User: The target is the putative pre-16S rRNA nuclease from Micavibrio aeruginosavorus.

Target sequence: MPIGLLKNMLHCVPENARFLGLDIGTKTIGLALGDITQGIATPLHTIRRTKFTADLKELCKVSREFMVNGYVLGWPLNMDGTLSGSCDRVRSFADEMAKYPQELGIESGTDVWIALFDERLSTSAVHDFLVNDVDMSRTKRDQVVDKLAAQLILQGALDFIRLAR

Starting minibinder: HLTPKEAEALAIYKILKALRIWVAVTIKSEKESEQDKRETFLVILSILDGLEARMTPGMVESHRILRQVRRMIAKAMQ

Structure prediction before any mutation:
């Protein structure tokens, strides 16, 4: 299954799709969960990154628990629309995910569906609002930011799919 | 294309809707301890304060959602 921009992936959205939204950072991955039927994204979990194989193991555990069959990754373009270095990180992570269809897919018998989705406006605003909150520990702030960012990414994707059909 | 001010207003609106969902899920959660729920609510209240500081009076729907989320949290925390 190809990795691609969500707008180019609409024709192969999994049946009864249950999605995991990912905000992939250098130190953490924020997770959100949602499905196409309800059309609502909820924050789920934050993975503290160590190395890809450990990150994948955590991701697989979550995917199996919630019967996930599709993944939406935030695509962090620069505000002028050009590719950022963060886009390289996200694409590399997606490329590695695609090598593990048995672990990341469920009993679909198909490749892993991996979509890239741009939600720059909302996710950048989240970071701006939380940077100055002195009442929150750095670790807790990062976990909240990552989960909320993942929620916004996935919600944007679900809305995009709904409006495109 | 949105102006920077319009883009910020739209982002605030989207964040408020996301927080409303998060609060609703947290209230209903059976997996989270009461202490974990309280911590989540306090974090969300802090975010709401920051958002409110950036909102103009003309952002009527966003103000409505912000007040709704505060009421949901207050009721849940008693």
């Amino acid at each position: 299954m190809p990795i691609g921009l969500l707008k180019n992936m609409l024709h192969c959205v999994p049946e009864n799709a249950r999605f995991l939204g990912l905000d992939i950072g250098t130190k953490t991955i924020g997770l959100a969960l949602g499905d196409i039927t309800q059309g609502i994204a909820t924050p789920l979990h934050t993975i503290r990154r160590t190395k890809f194989t450990a990150d994948l193991k955590e991701l697989c555990k979550v995917s199996r628990e919630f019967m996930v069959n599709g993944y939406v990754l935030g695509w962090p373009l620069n505000m002028d629309g050009t590719l950022s270095g963060s886009c390289d990180r996200v694409r590399s992570f997606a490329d590695e995910m695609a090598k593990y269809p048995q672990e990341l897919g469920i009993e679909s018998g198909t490749d892993v569906w991996i979509a890239l989705f741009d939600e720059r406006l909302s996710t950048s605003a989240v970071h701006d609002f939380l940077v100055n909150d002195v009442d929150m520990s750095r670790t807790k702030r990062d976990q909240v930011v990552d989960k909320l960012a993942a929620q916004l990414i996935l919600q944007g994707a679900l809305d995009f799919i709904r409006l495109a059909r | 294309h949105l102006t920077p001010k319009e883009a910020e207003a739209l982002a605030i609106y989207k964040i408020l809707k996301a927080l409303r969902i998060w609060v609703a899920v947290t209230i209903k959660s059976e997996k989270e301890s009461e202490q974990d729920k309280r911590e989540t609510f306090l974090v969300i209240l802090s975010i709401l304060d920051g958002l409110e500081a950036r909102m103009t009076p003309g952002m009527v729907e966003s103000h409505r959602i912000l007040r709704q989320v505060r009421r949901m949290i207050a009721k849940a925390m008693q």

Model: Every structure and binding effect discussed here is a prediction, and none comes from a measurement.

User: In the binder's first helix, Ile15 rests against the target's Ala125, Val126, Phe129 and Leu152. Does I15V compromise binding relative to the starting sequence?

Model: Yes, the prediction is that it does. Val15 keeps the target's Val126 and Leu152 but loses Ala125 and Phe129, while the binder's Glu39 picks up target Lys140. One carbon shorter, valine probably fills this hydrophobic patch less well in this setting. The starting sequence remains the parent sequence.

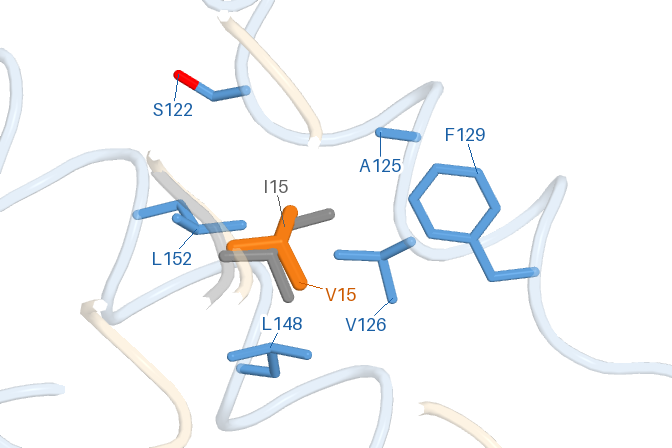
I15V with target Val126, Phe129 and Leu152, showing the old side chain in gray, the new in orange and target residues in blue. These views use one predicted model apiece and draw its polar contacts as dashes; some don't hold up in repeat predictions, and the text doesn't count them.

User: Next door, the binder's Lys14 forms a salt bridge with target Glu119. Tell me whether K14E leaves binding better or worse than in the parent sequence.

Model: Worse, as modelled. The salt bridge disappears, Glu14 only grazes target Leu152, and the binder's Ala7 comes off target Leu121. Reversing the charge probably turns attraction to Glu119 into repulsion, so Lys14 stays.

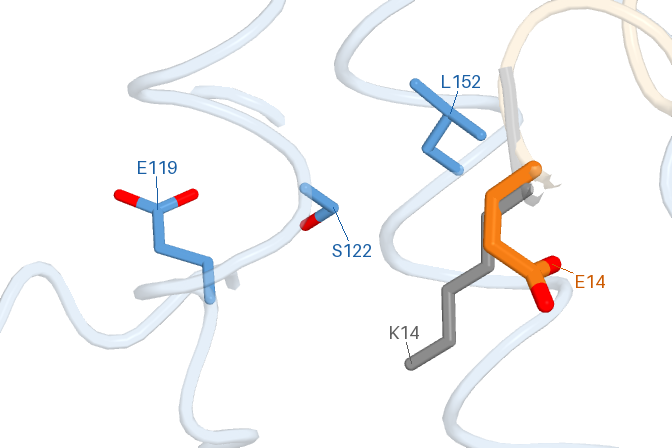
K14E with target Glu119, Ser122 and Leu152.

User: Ala11, also in the binder's first helix, just brushes target Leu121, Ser122 and Ala125. I'm worried A11E might wreck binding. Should I be?

Model: Yes, binding is predicted to worsen sharply. Glu11 presses on target Ser122 and Ala125, while the binder's Ala7 loses target Leu121 and its Ile12 loses target Phe129. A negative charge may be hard to accommodate against this uncharged stretch of helix. The edit is dropped.

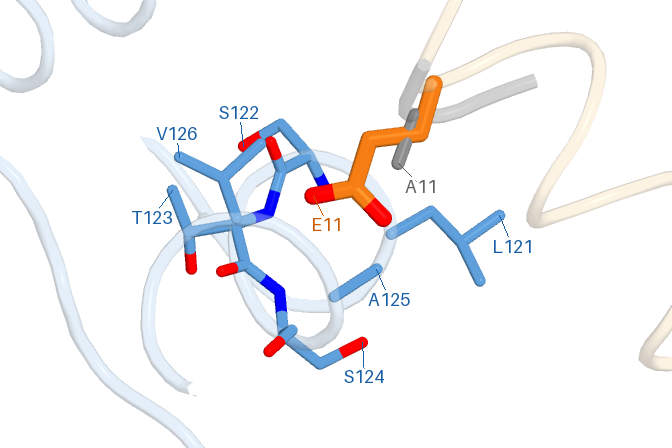
A11E with target Leu121, Ser122 and Ala125.

User: In the binder's second helix, Leu51 lies against target Phe129. Would you keep the L51A design or drop it?

Model: Keep it; predicted binding improves. Ala51 still touches Phe129. The binder's Ala11 and Ile15 gain target Ser122 and its Glu39 gains target Lys140, although Ala7 loses target Leu121. Less bulk beside the aromatic ring may let both helices settle more comfortably. This becomes the parent sequence.

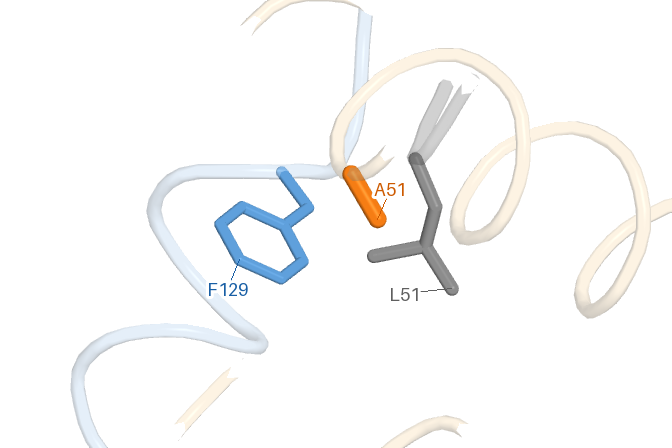
L51A with target Phe129.

User: The binder's Trp22, in the first helix, sits among target Pro43, Val144, Lys147 and Leu148. Summarise the binding consequence of W22Y.

Model: Enhanced binding, by prediction. Tyr22 holds all four partners, and the binder's Ile21 and Thr40 gain target Thr42 and Val144, respectively. The smaller ring probably covers the same nonpolar surface while letting its neighbours draw closer. The parent sequence now carries L51A and W22Y.

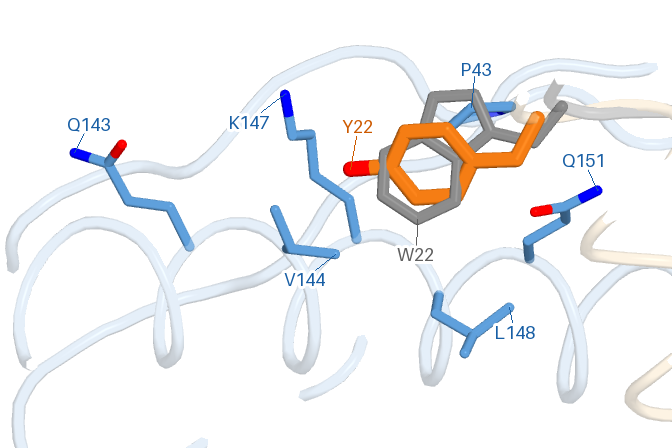
W22Y with target Pro43, Val144, Lys147 and Leu148.

User: Glu39, in the binder's second helix, leans on target Lys140. Rate E39L as positive, negative or null for affinity.

Model: Null, most likely, on the computed result. Leu39 leans on the same lysine. Glutamate makes no salt bridge here in the model, so contact with lysine's hydrocarbon stem may be all either residue offers. Glu39 stays.

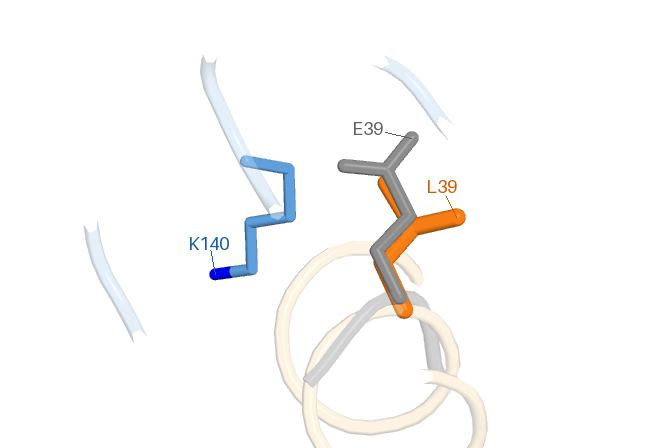
E39L with target Lys140.

User: In the current parent sequence, Ala11 touches target Ser122. Does A11M compromise binding?

Model: No, it is predicted to match the parent sequence. Met11 reaches target Leu121 and Ala125 as well as Ser122, without a payoff, so Ala11 stays. Since a long neutral side chain fits, glutamate's trouble probably comes from charge more than size, although the two edits have different parent sequences.

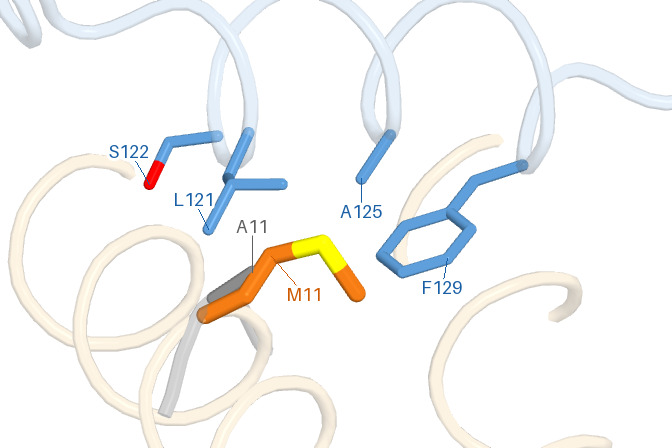
A11M with target Leu121, Ser122 and Ala125.

User: Ala18, in the binder's first helix, contacts target Gln151 and Leu152, and its backbone hydrogen bonds to Gln151. Tell me whether A18N makes binding better or worse.

Model: Neither; modelled binding looks about equal. Asn18 keeps those interactions, adds another hydrogen bond to Gln151 and touches target Gln155. The new bond may only repay the cost of taking the amide away from water. The edit is not carried forward.

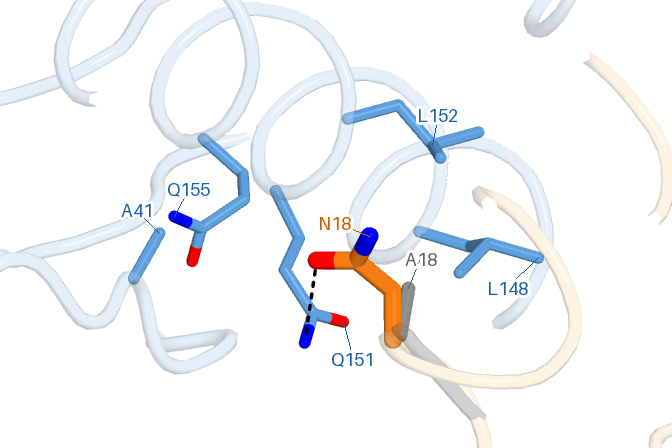
A18N with target Gln151, Leu152 and Gln155.

User: With Ala51 and Tyr22 in place, the binder's Ile15 touches target Ser122, Ala125, Val126, Phe129 and Leu152. I'm worried I15V might wreck binding in this parent sequence. Should I be?

Model: No, here it is predicted to leave binding alone. Val15 gives up Ala125 but this time keeps Phe129, while the binder's Lys14 and Arg54 pack against target Ser122 and Asp128, respectively. Retaining Phe129 may be why the same edit is now tolerated. With nothing gained, Ile15 stays.

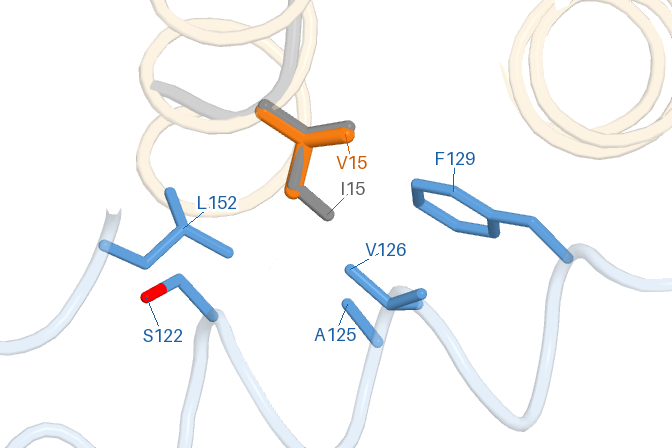
I15V with target Ser122, Ala125, Val126, Phe129 and Leu152.

User: Arg54, in the binder's second helix, lies on target Phe129 and hydrogen bonds to the backbone of target Asp128. Would you keep the R54S design or drop it?

Model: Drop it; predicted binding suffers badly. The model no longer places the binder reliably, so there are no new contacts to describe. Serine is probably too short to cover Phe129, though this design alone cannot separate that loss from the loss of the hydrogen bond.

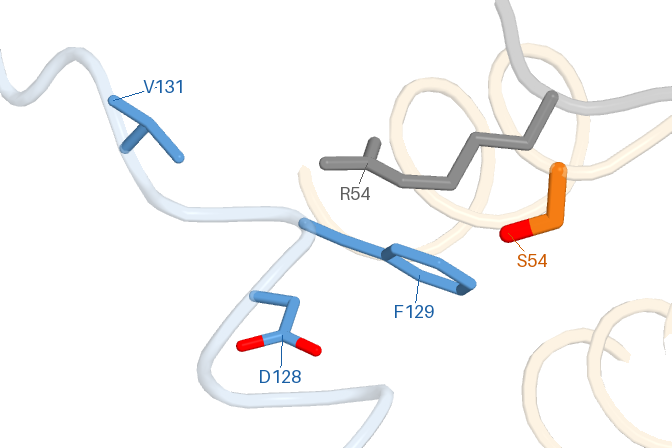
R54S laid onto the parent sequence's pose, with target Asp128, Phe129 and Val131.

User: Back at the binder's Ala11, which rests on target Ser122, summarise the binding consequence of A11N.

Model: Essentially unaltered binding is expected. Asn11 touches target Leu121 as well as Ser122. This position accepts a neutral polar residue as readily as a hydrophobic one, which again points to charge as glutamate's likely problem. Ala11 stays.

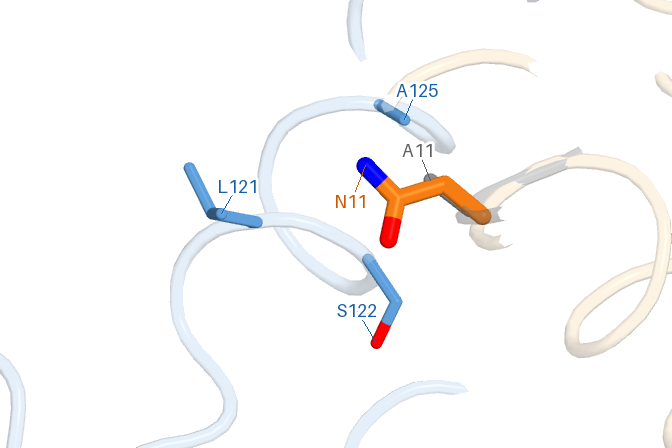
A11N with target Leu121, Ser122 and Ala125.

User: The binder's Ile44, in the second helix, only skims target Val144. Rate I44L as positive, negative or null for affinity.

Model: Null, going by the prediction. Leu44 meets Val144 more fully, and the binder's Lys14 gains target Ser122. Exchanging similar hydrophobic residues at the edge of the interface seems to matter little, and the parent sequence is unchanged.

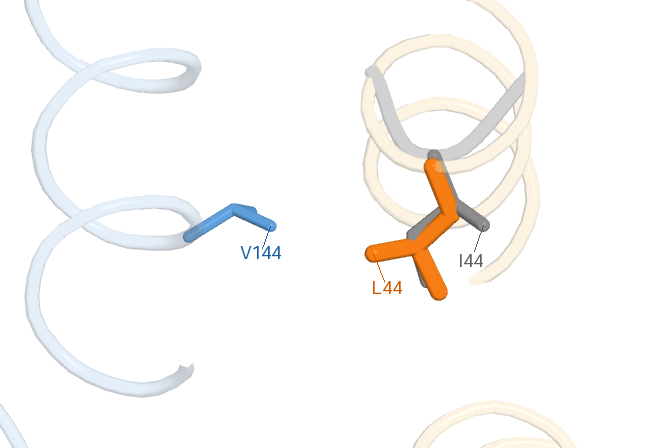
I44L with target Val144.

User: A turn further along, the binder's Ile47 contacts target Phe129 and Leu130. Does I47A compromise binding?

Model: No, the modelled binding is about the same. Ala47 keeps Leu130 and loses Phe129, while the binder's Ala11 gains target Leu121. Other binder residues surround Phe129, which may make this contact dispensable. Still, there is no gain, so Ile47 is retained.

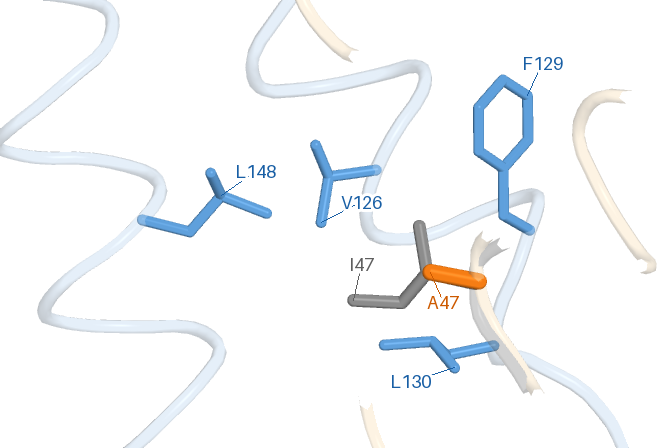
I47A with target Val126, Phe129, Leu130 and Leu148.

User: Leu42, in the binder's second helix, hardly reaches Met136 in a target loop. Tell me whether L42F leaves binding better or worse.

Model: Neither; the two are predicted to bind about equally. Phe42 makes the same glancing contact with Met136. The position probably faces too far from the target for a larger ring to help, so Leu42 stays.

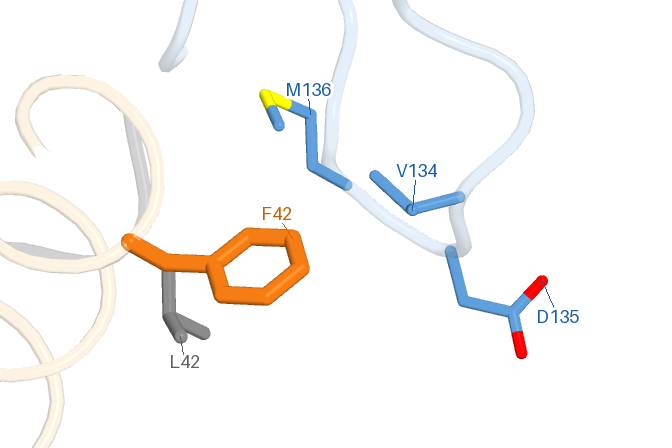
L42F with target Val134, Asp135 and Met136.

User: In the binder's first helix, Leu19 sits against target Leu148. I'm worried L19R might wreck binding. Should I be?

Model: Yes, predicted binding falls steeply, and no trustworthy bound arrangement emerges. The likely cause is that arginine forces a long, charged side chain into a hydrophobic contact, though without a reliable structure that remains an inference. Leu19 is kept.

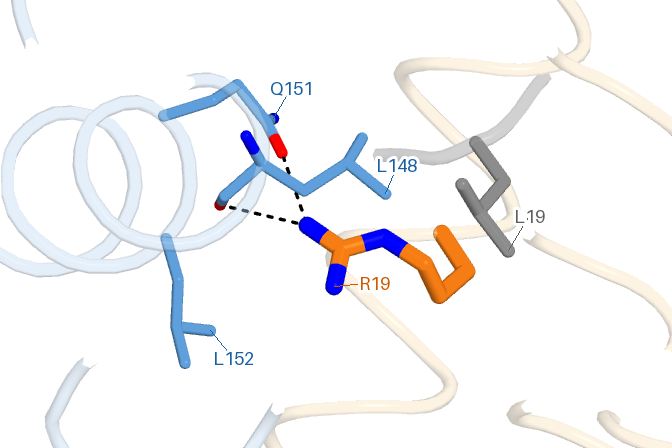
L19R with target Leu148, Gln151 and Leu152.

User: The binder's Tyr22 nestles among target Pro43, Val144, Lys147 and Leu148. Would you keep the Y22E design or drop it?

Model: Drop it; computed binding suffers. Glu22 keeps Pro43 and forms a salt bridge with Lys147, but loses Val144 and Leu148. The binder's Ala18 also loses its hydrogen bond and packing with target Gln151, and Ile21 leaves target Ile40, although Val43 gains target Lys140. The charge pair apparently cannot replace the surface an aromatic ring covers.

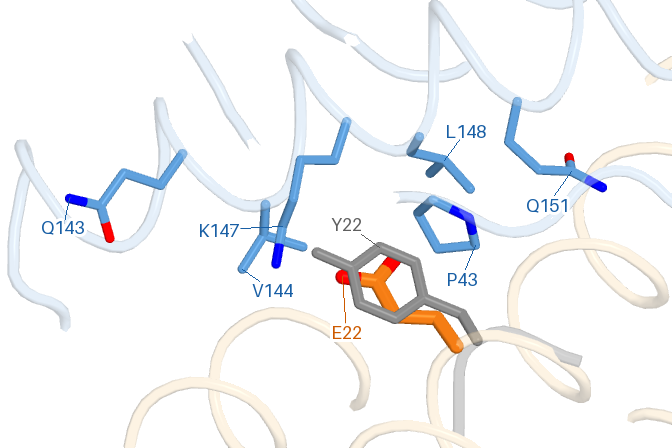
Y22E with target Pro43, Val144, Lys147 and Leu148.

User: The binder's Arg54 has its hydrogen bond to the target's Asp128 backbone and its contact with Phe129. Summarise the binding consequence of R54H.

Model: Binding is predicted to be largely unaltered. His54 gives up the hydrogen bond but still lies on Phe129. Set beside serine, this suggests that covering the ring matters more than the bond, and the flat groups of arginine and histidine can both do so. Arg54 stays.

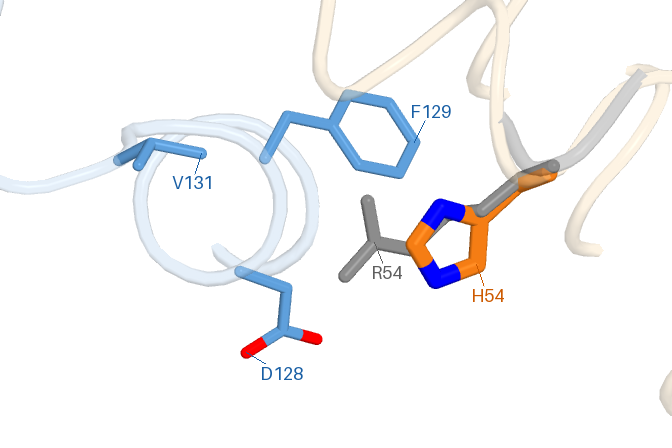
R54H with target Asp128, Phe129 and Val131.

User: Asp36, in the binder's second helix, has only fleeting contact with target Lys140. Rate D36E as positive, negative or null for affinity.

Model: Most likely null, according to the model. Glu36 keeps the charge and, despite its extra length, also just grazes Lys140. The position seems too peripheral for this small change to count, and the edit is not adopted.

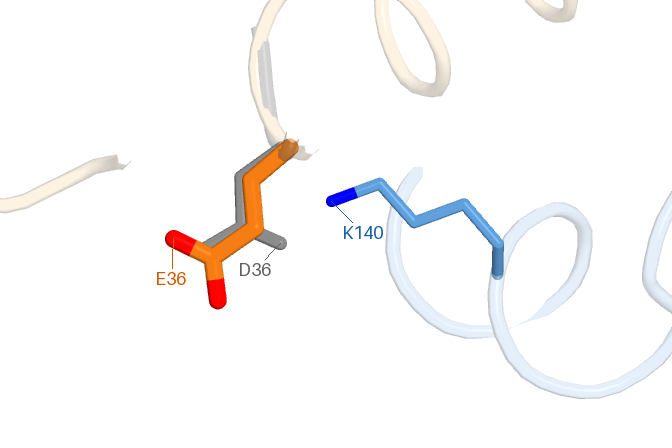
D36E with target Lys140.

User: Which design is best overall, and what does this target want from a binder?

Model: The best carries L51A and W22Y. It is predicted to bind far better than the starting sequence, with a confidently modelled interface.

Final sequence: HLTPKEAEALAIYKILKALRIYVAVTIKSEKESEQDKRETFLVILSILDGAEARMTPGMVESHRILRQVRRMIAKAMQ

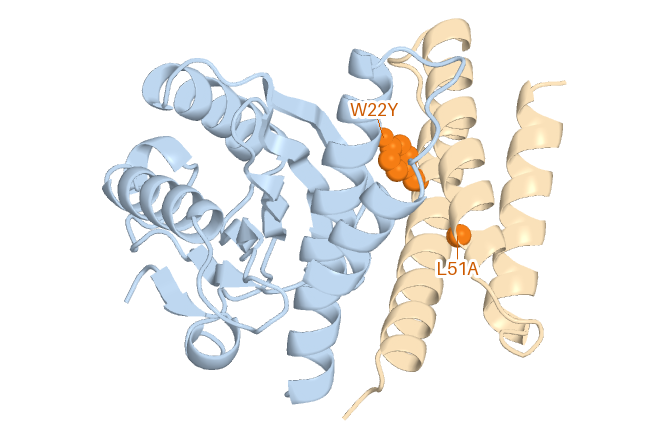
The whole final complex, with the target pale blue, the binder pale orange and the side chains that differ from the start as orange spheres.

The predictions favor two helices presenting a closely fitted, mostly hydrophobic surface. On the binder's first helix, they favor an aromatic residue at 22 among target Pro43, Val144, Lys147 and Leu148, with tyrosine ahead of tryptophan. They also favor leucine at 19 against target Leu148, a branched hydrophobic residue at 15 that reaches target Phe129, and lysine at 14 to pair with target Glu119. On the second helix, Phe129 is best served by a small residue at binder position 51 and one large enough to cover its ring at 54, such as arginine or histidine.

The edits to avoid, by these predictions, are glutamate at binder positions 11, 14 or 22, arginine at 19 and serine at 54. The neutral replacements at 11, and those tried at 18, 36, 39, 42, 44 and 47, change little, even when they add contacts. Both predicted gains come from smaller side chains that keep their partners, which suggests that this target rewards fit more than bulk.